Nanobody variants against a Comamonadaceae GAF domain-containing protein

The surface this nanobody covers centers on the end of a helix and the loop that follows it, with a nonpolar patch of strand and charged side chains from other helices alongside. It belongs to a GAF domain-containing protein from Comamonadaceae. Every structure and binding effect described here comes from computation, and none has been measured.

Target sequence: MRNVLHDLRKNLNMDVIFFSEIRDGKRMFKHVDTKPGCEVIATGGGSRLEESFCQCVLEGRLPQLVHDAAQHIKRAQLPPTPFPVGAHLSAPIVLTNGQVYGTLCCFSMTADPSLTEKDLKKLECVARVAARRIDDRLSKEREATIAQWQLQPIEEDAAKNWGSKLRRT

Starting nanobody: EVQLVESGGGLVQPGRSLTLSCAASGFTSPYSPMGWYRQAPGKQRELVAAIATLRTKYADSVKGRFTISRDNAKNSIYLQMNSLRPEDTALYYCARSNSILDDDEIDYWGQGTQVTVSS

Predicted complex (target, then binder):
Amino acid sequence: MRNVLHDLRKNLNMDVIFFSEIRDGKRMFKHVDTKPGCEVIATGGGSRLEESFCQCVLEGRLPQLVHDAAQHIKRAQLPPTPFPVGAHLSAPIVLTNGQVYGTLCCFSMTADPSLTEKDLKKLECVARVAARRIDDRLSKEREATIAQWQLQPIEEDAAKNWGSKLRRT
Amino acid sequence: EVQLVESGGGLVQPGRSLTLSCAASGFTSPYSPMGWYRQAPGKQRELVAAIATLRTKYADSVKGRFTISRDNAKNSIYLQMNSLRPEDTALYYCARSNSILDDDEIDYWGQGTQVTVSS
Repeated sequence: MRNVLHDLRKNLNMDVIFFSEIRDGKRMFKHVDTKPGCEVIATGGGSRLEESFCQCVLEGRLPQLVHDAAQHIKRAQLPPTPFPVGAHLSAPIVLTNGQVYGTLCCFSMTADPSLTEKDLKKLECVARVAARRIDDRLSKEREATIAQWQLQPIEEDAAKNWGSKLRRT
Repeated sequence: EVQLVESGGGLVQPGRSLTLSCAASGFTSPYSPMGWYRQAPGKQRELVAAIATLRTKYADSVKGRFTISRDNAKNSIYLQMNSLRPEDTALYYCARSNSILDDDEIDYWGQGTQVTVSS
């Protein structure tokens, strides 16, 4: 994931790209790639402001492709930011069941009138790949959980784990 | 080529239901906001319902009676119209916008499907 985000950010010529997860009504930055000197958000953190822009897109108040966020402040009811946001792209990560898992977003601190729908399509392609990987992971986790319930007593699994700990001597 | 094709219009009695469908093709993104507008004779075109990824919006005159929905796999939106009234008679248009925040800036329109509610 990090290598893909880095390559995409550079291809789009953007300052920041990030993947966020929406869980329990909160936004978490799972992966962040930044241009040197533009480290305004970080992996593992949360930024209500960046989530608000992506939330505006999810709610249909802000286009997925924005050349200059300054032109949208009042109409989209954009929150104030502690750093400038000019160009912004957003793609939802939508699972097969229709659930919005999160968003893939990127922005620059300055406007970029050169952004096109082809650039948005690149971001959406990566978001679809991410959605498929998440779907596959969740399906495998469900299958493993069901198989675990059908297995023999817990002591067999614990013995495997205890064997690893006991060998440290 | 980008296309929006409406279907499902017709003549119905007051109190009955109709479902409108709009199939979209040729779009680069399945997540752009879409909606239904209507125009009665001698009136301006007005928003009926709109749908984005996490939000729906309804005209006050249709709240509780109409429901918009979306099937991203079929690239389609639907309008379930219940408890139809004569004042719902109009030409109904499917619309798509790269920005739903400006009701005056619709990027694509369908040809429209007629709904007539008459006893």

Residues are numbered sequentially along each chain, without an antibody scheme. In the nanobody's first binding loop, CDR1, S29 hydrogen bonds to target Q64 and E124, while Y31 rests on target P92 and V94. In CDR2, T53 and L54 form backbone hydrogen bonds with target L58, and A52 and R55 lie against target E59. In CDR3, I100 and L101 cover the target loop around G60 and R61, and D102 forms a salt bridge with target R75. Each mutant is built on and compared with the template, the best design so far.

Replacing R with G at position 55 is disfavored by the calculation. The arginine lies along target E59 and hydrogen bonds to its backbone. Glycine has no side chain to do either job, which may explain the result, although the mutant cannot be placed reliably on the target.

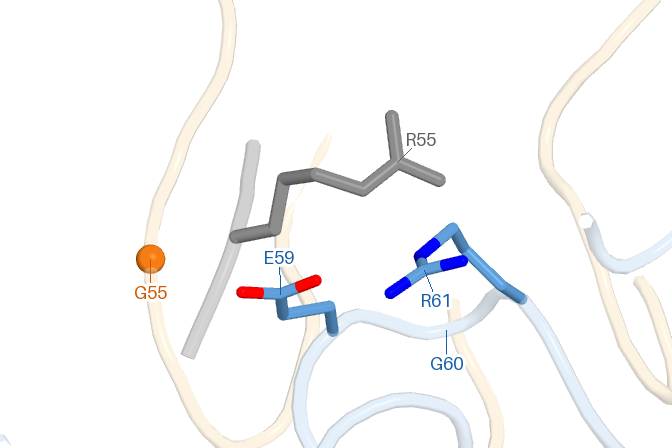
R to G at position 55 near target E59, G60 and R61, with the old side chain gray, the new orange and target residues blue. Only one of the repeated predictions is pictured each time, with dashes for its possible hydrogen bonds; the description keeps to bonds found in a majority of the models.

A mutant combining L to W at position 101 with D to Q at position 102 is expected to be a weaker binder. It puts a bulky ring where leucine meets target G60 and R61, and removes the charge that pairs with target R75. Its position on the target is uncertain, and either replacement could be responsible.

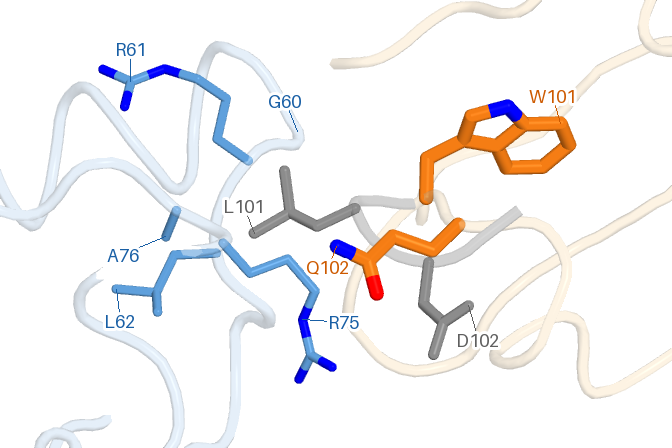
L to W at position 101 and D to Q at position 102, overlaid on the template's pose near target G60, R61 and R75.

The calculation strongly disfavors A to N at position 52. Alanine's methyl group sits against target E59, beside the backbone pairing between the chains. A larger, polar side chain probably lacks room there, though no trustworthy pose is available to show it.

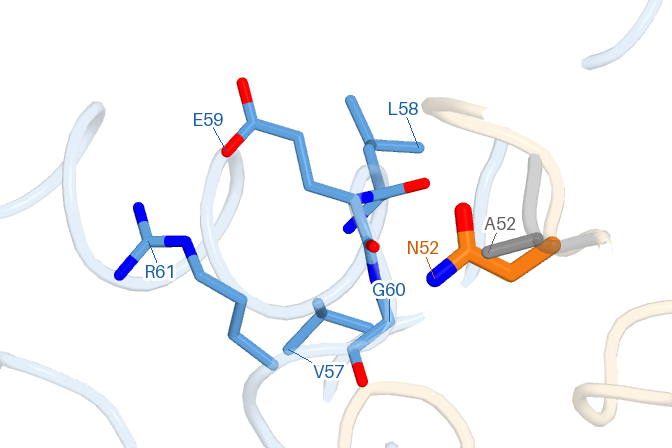
A to N at position 52, overlaid on the template's pose near target L58, E59 and G60.

With N to Q at position 98, the nanobody is expected to be a stronger binder, and this mutant becomes the template. Asparagine only grazes target P63, whereas glutamine settles against it. The extra methylene seems to supply the reach needed to meet the proline ring while keeping the same amide tip.

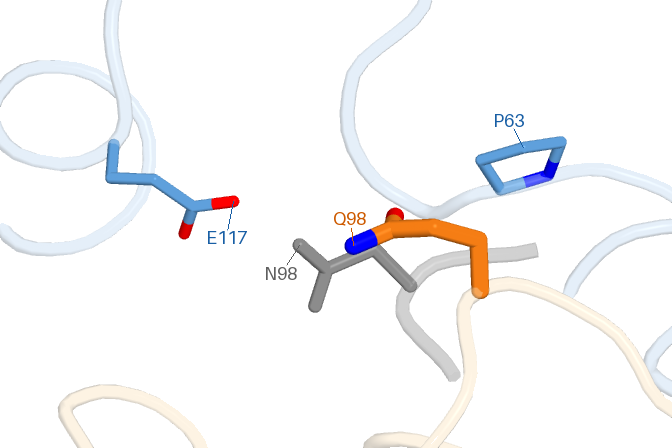
N to Q at position 98, with target P63 and E117.

R to G at position 55, now made on the new template, is again disfavored. Here the arginine simply leans on target E59, and glycine keeps no lasting contact. Losing that support, or loosening CDR2 with a flexible residue, could account for both results.

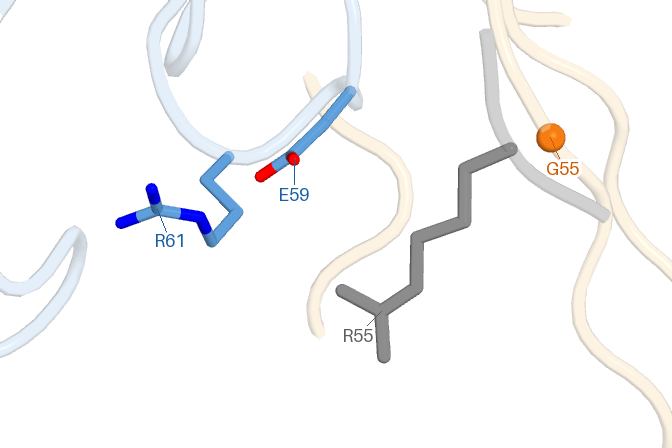
R to G at position 55, with target E59 and R61.

Changing Q to W at position 98 is expected to weaken binding. Tryptophan keeps the contact with target P63 and extends to target E117, while binder S99 gains a hydrogen bond to the target's G60 backbone. These added contacts do not explain the decline, and Q98 stays.

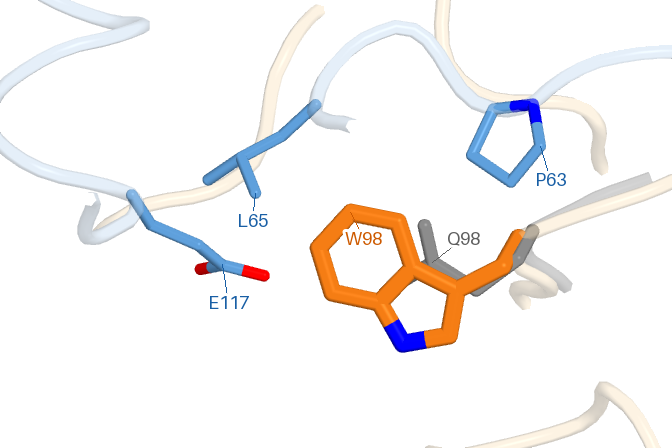
Q to W at position 98, with target P63, L65 and E117.

Together, S to W at position 29 and R to H at position 55 are disfavored by the calculation. Tryptophan gives up serine's hydrogen bonds to target Q64 and E124 without finding a stable partner, and binder Y31 loses touch with target V94. Histidine still meets target E59. The contacts point toward position 29, but the two effects are not separated.

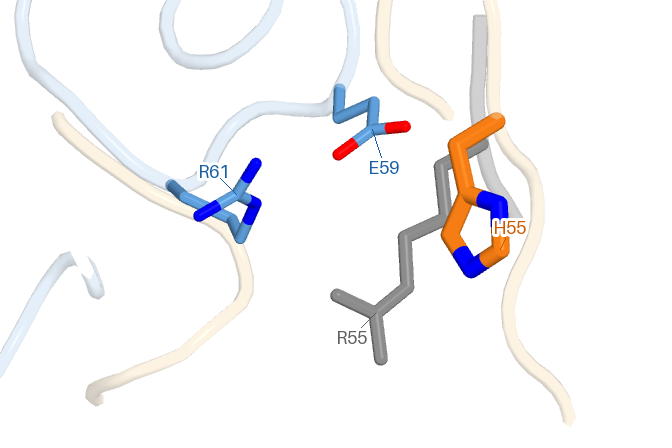
R to H at position 55, with target E59 and R61.

L to I at position 101 leaves predicted binding about the same. Both isomers rest against target R61, suggesting that this contact cares little about where the side chain branches. The template keeps its leucine.

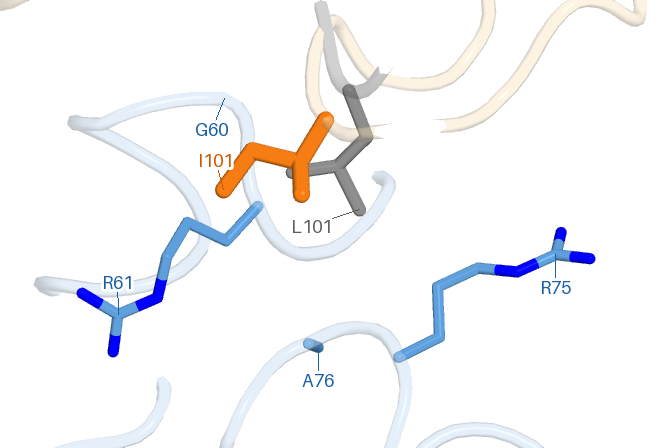
L to I at position 101, with target G60, R61, R75 and A76.

The mutant with S to D at position 29 is expected to be a much weaker binder. Serine's neutral hydroxyl bonds to target Q64 and E124, while aspartate would bring a negative charge up to that glutamate. Repulsion is a plausible cause, although the modelled complex is too uncertain to confirm it.

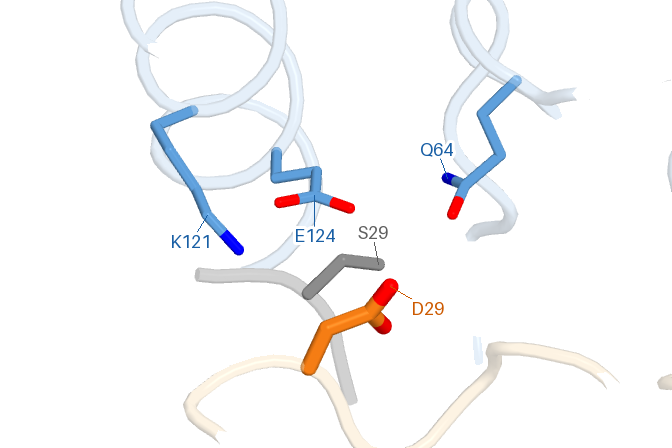
S to D at position 29, with target Q64, K121 and E124.

Pairing R to N at position 55 with D to Y at position 103 is disfavored. Asparagine stays against target E59 and adds a hydrogen bond to its backbone, and neither residue at position 103 engages the target consistently. The contacts offer no clear reason for the loss.

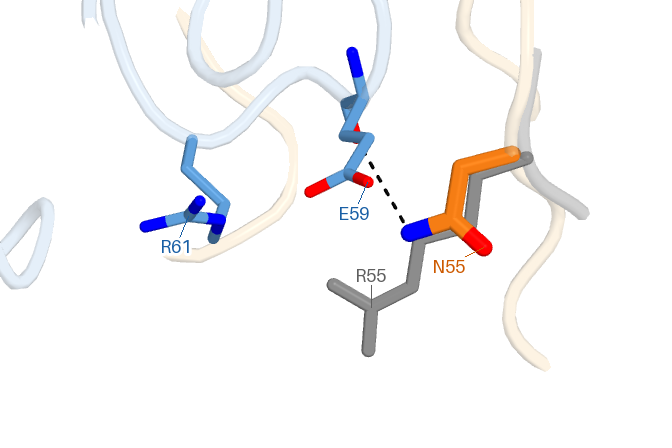
R to N at position 55, with target E59 and R61.

S to I at position 32 is heavily disfavored by the calculation. Serine only brushes target Q64, yet the mutant has no dependable binding pose. The branched, nonpolar isoleucine may crowd the interface or distort CDR1, so a light contact need not mean there is space to fill.

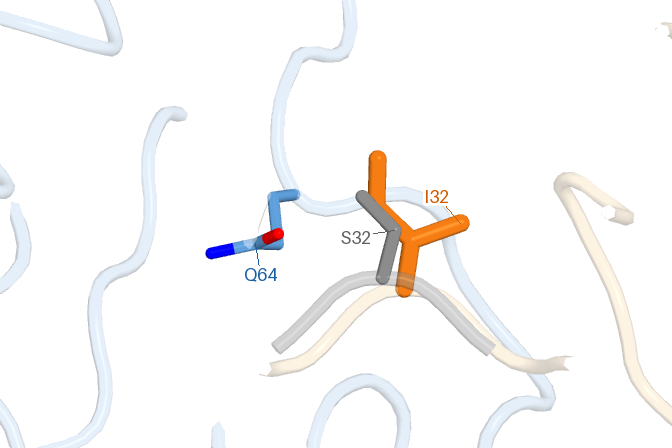
S to I at position 32, with target Q64.

Replacing L with R at position 101 is favored, and the mutant takes over as the template. Arginine keeps leucine's contact with target R61, adds a hydrogen bond to that residue's backbone, and reaches target R75. This brings like charges close together, but the long side chain's new interactions apparently outweigh the repulsion.

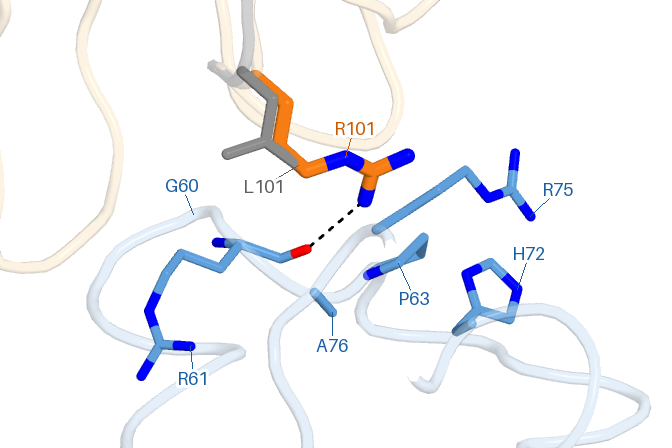
L to R at position 101, with target residues including R61, H72 and R75.

R to H at position 96 is expected to give a weaker binder. In the current template, this arginine forms a salt bridge with target E117. Histidine, shorter and mostly uncharged, makes no persistent contact with the target, so the lost charge pair may contribute.

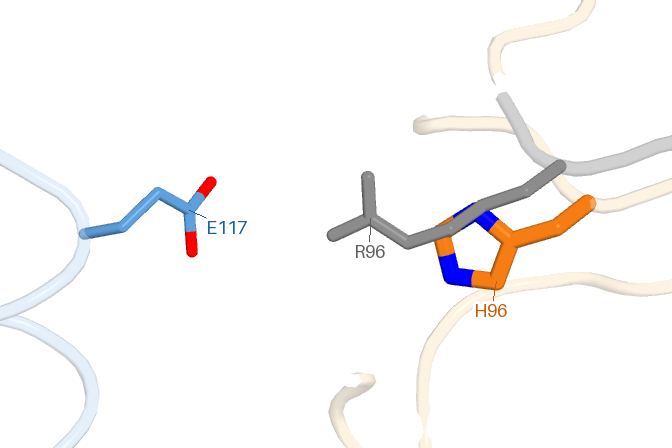
R to H at position 96, with target E117.

The calculation disfavors F to Y at position 27 combined with Y to I at position 31. The new Y27 skims target E124 and R128, where phenylalanine has no regular contact, and I31 holds target P92 but lets go of V94. Binder S29, L54 and R96 also lose their links to target E124, V100 and E117, respectively, and binder R55 nears the like charge of target R61. The interface appears to shift broadly, and neither replacement can be blamed alone.

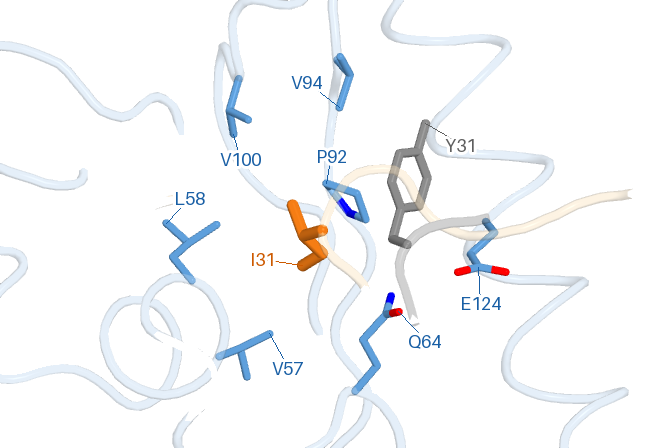
Y to I at position 31, with target residues including P92, V94 and V100.

With I to F at position 100, the mutant is neither favored nor disfavored, and the template stands. The backbone hydrogen bond to target G60 survives, though the snug fit against that glycine goes. Binder A52 and S99 gain contact with target E59 and P63, respectively, while binder R96 loses its salt bridge and binder R55 approaches target R61. Gains and losses may cancel.

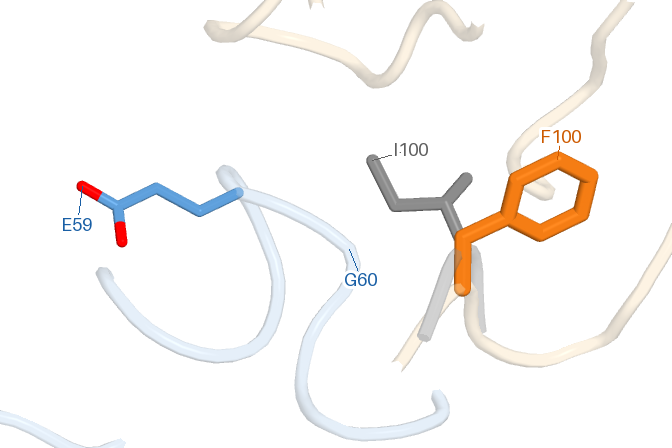
I to F at position 100, with target E59 and G60.

A mutant carrying R to K at position 55 and S to V at position 99 is expected to be a stronger binder, and both replacements enter the template. Lysine preserves the positive charge and the contact with target E59. Where serine hardly reaches target G60 and R61, valine nestles along the loop from G60 to P63. That nonpolar fit is a likely contributor, though valine is never tested alone. The gain comes despite binder R96 losing its salt bridge and binder R101 losing its hold on target R61.

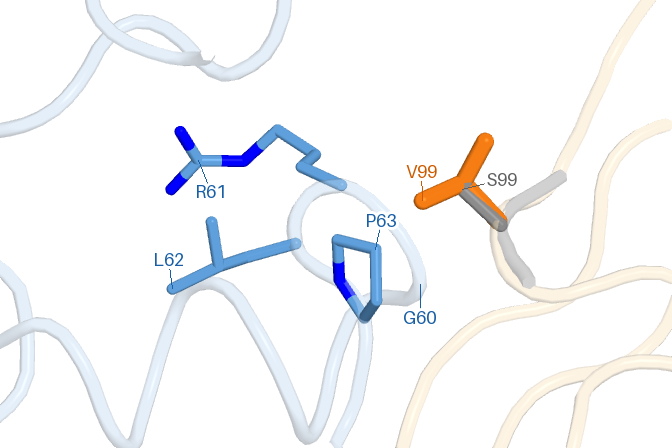
S to V at position 99, with target G60, R61, L62 and P63.

Combining S to G at position 29 with Y to L at position 31 is disfavored by the calculation. Glycine loses the hydrogen bonds to target Q64 and E124, keeping only a faint touch on the latter. Leucine still covers target P92 and V94, and binder T28 picks up target K121. The missing hydroxyl is the more visible loss, but removing the aromatic ring may matter too.

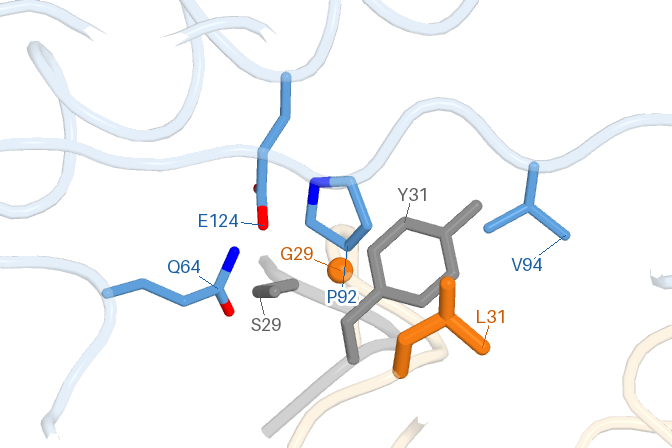
S to G at position 29 and Y to L at position 31, with target Q64, P92, V94 and E124.

A to H at position 52 is expected to make a far weaker binder. A ring replaces the methyl group that touches target E59, and no convincing pose emerges. As with asparagine, the simplest inference is that this site has little room to spare.

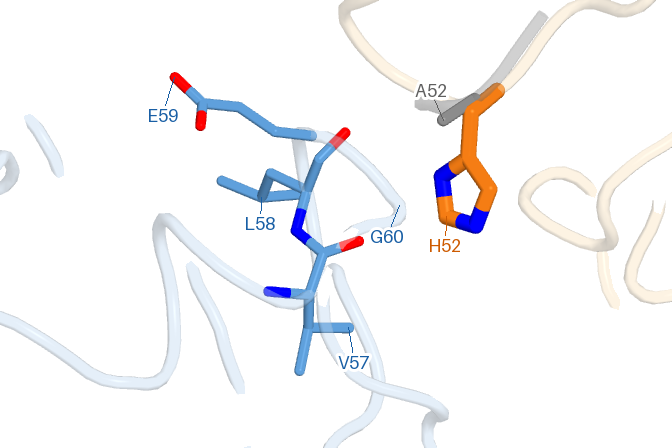
A to H at position 52, with target V57, L58, E59 and G60.

The best design overall carries R to K at position 55, N to Q at position 98, S to V at position 99 and L to R at position 101. It is expected to be a much stronger binder than the starting nanobody, and its interface is predicted with moderate confidence.

Final nanobody: EVQLVESGGGLVQPGRSLTLSCAASGFTSPYSPMGWYRQAPGKQRELVAAIATLKTKYADSVKGRFTISRDNAKNSIYLQMNSLRPEDTALYYCARSQVIRDDDEIDYWGQGTQVTVSS

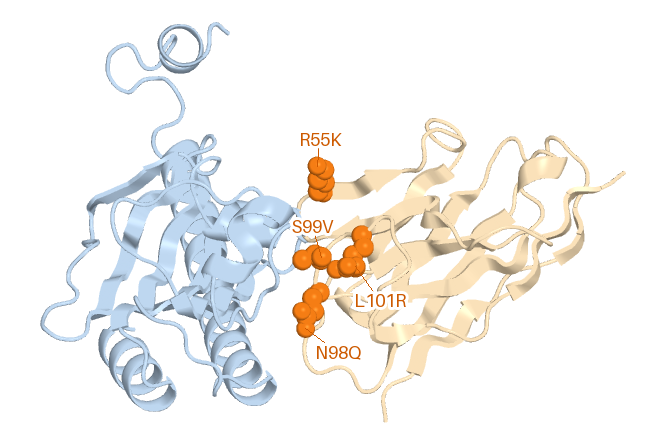
The whole final complex, with the target pale blue, the binder pale orange and side chains that differ from the start as orange spheres.

Against this target, the predictions favor a binder that follows the helix end and its adjoining loop closely. Backbone hydrogen bonds run from binder T53 and L54 to target L58, and from binder I100 to target G60. Around them, the preferred side chains are a small alanine at position 52, a long, positive residue at 55 against target E59, and glutamine at 98 on target P63. Valine at 99, favored together with lysine at 55, lines the target loop, and arginine is preferred at 101 despite nearby target R75. In CDR1, the predictions favor keeping serine at 29 for target Q64 and E124, and tyrosine at 31 over target P92 and V94.

The clearest things to avoid, by the calculation, are larger residues at binder position 52, isoleucine at 32 and a negative charge at 29. Glycine at 55, histidine at 96 and tryptophan at 98 are also disfavored, the tryptophan even though it touches more of the target.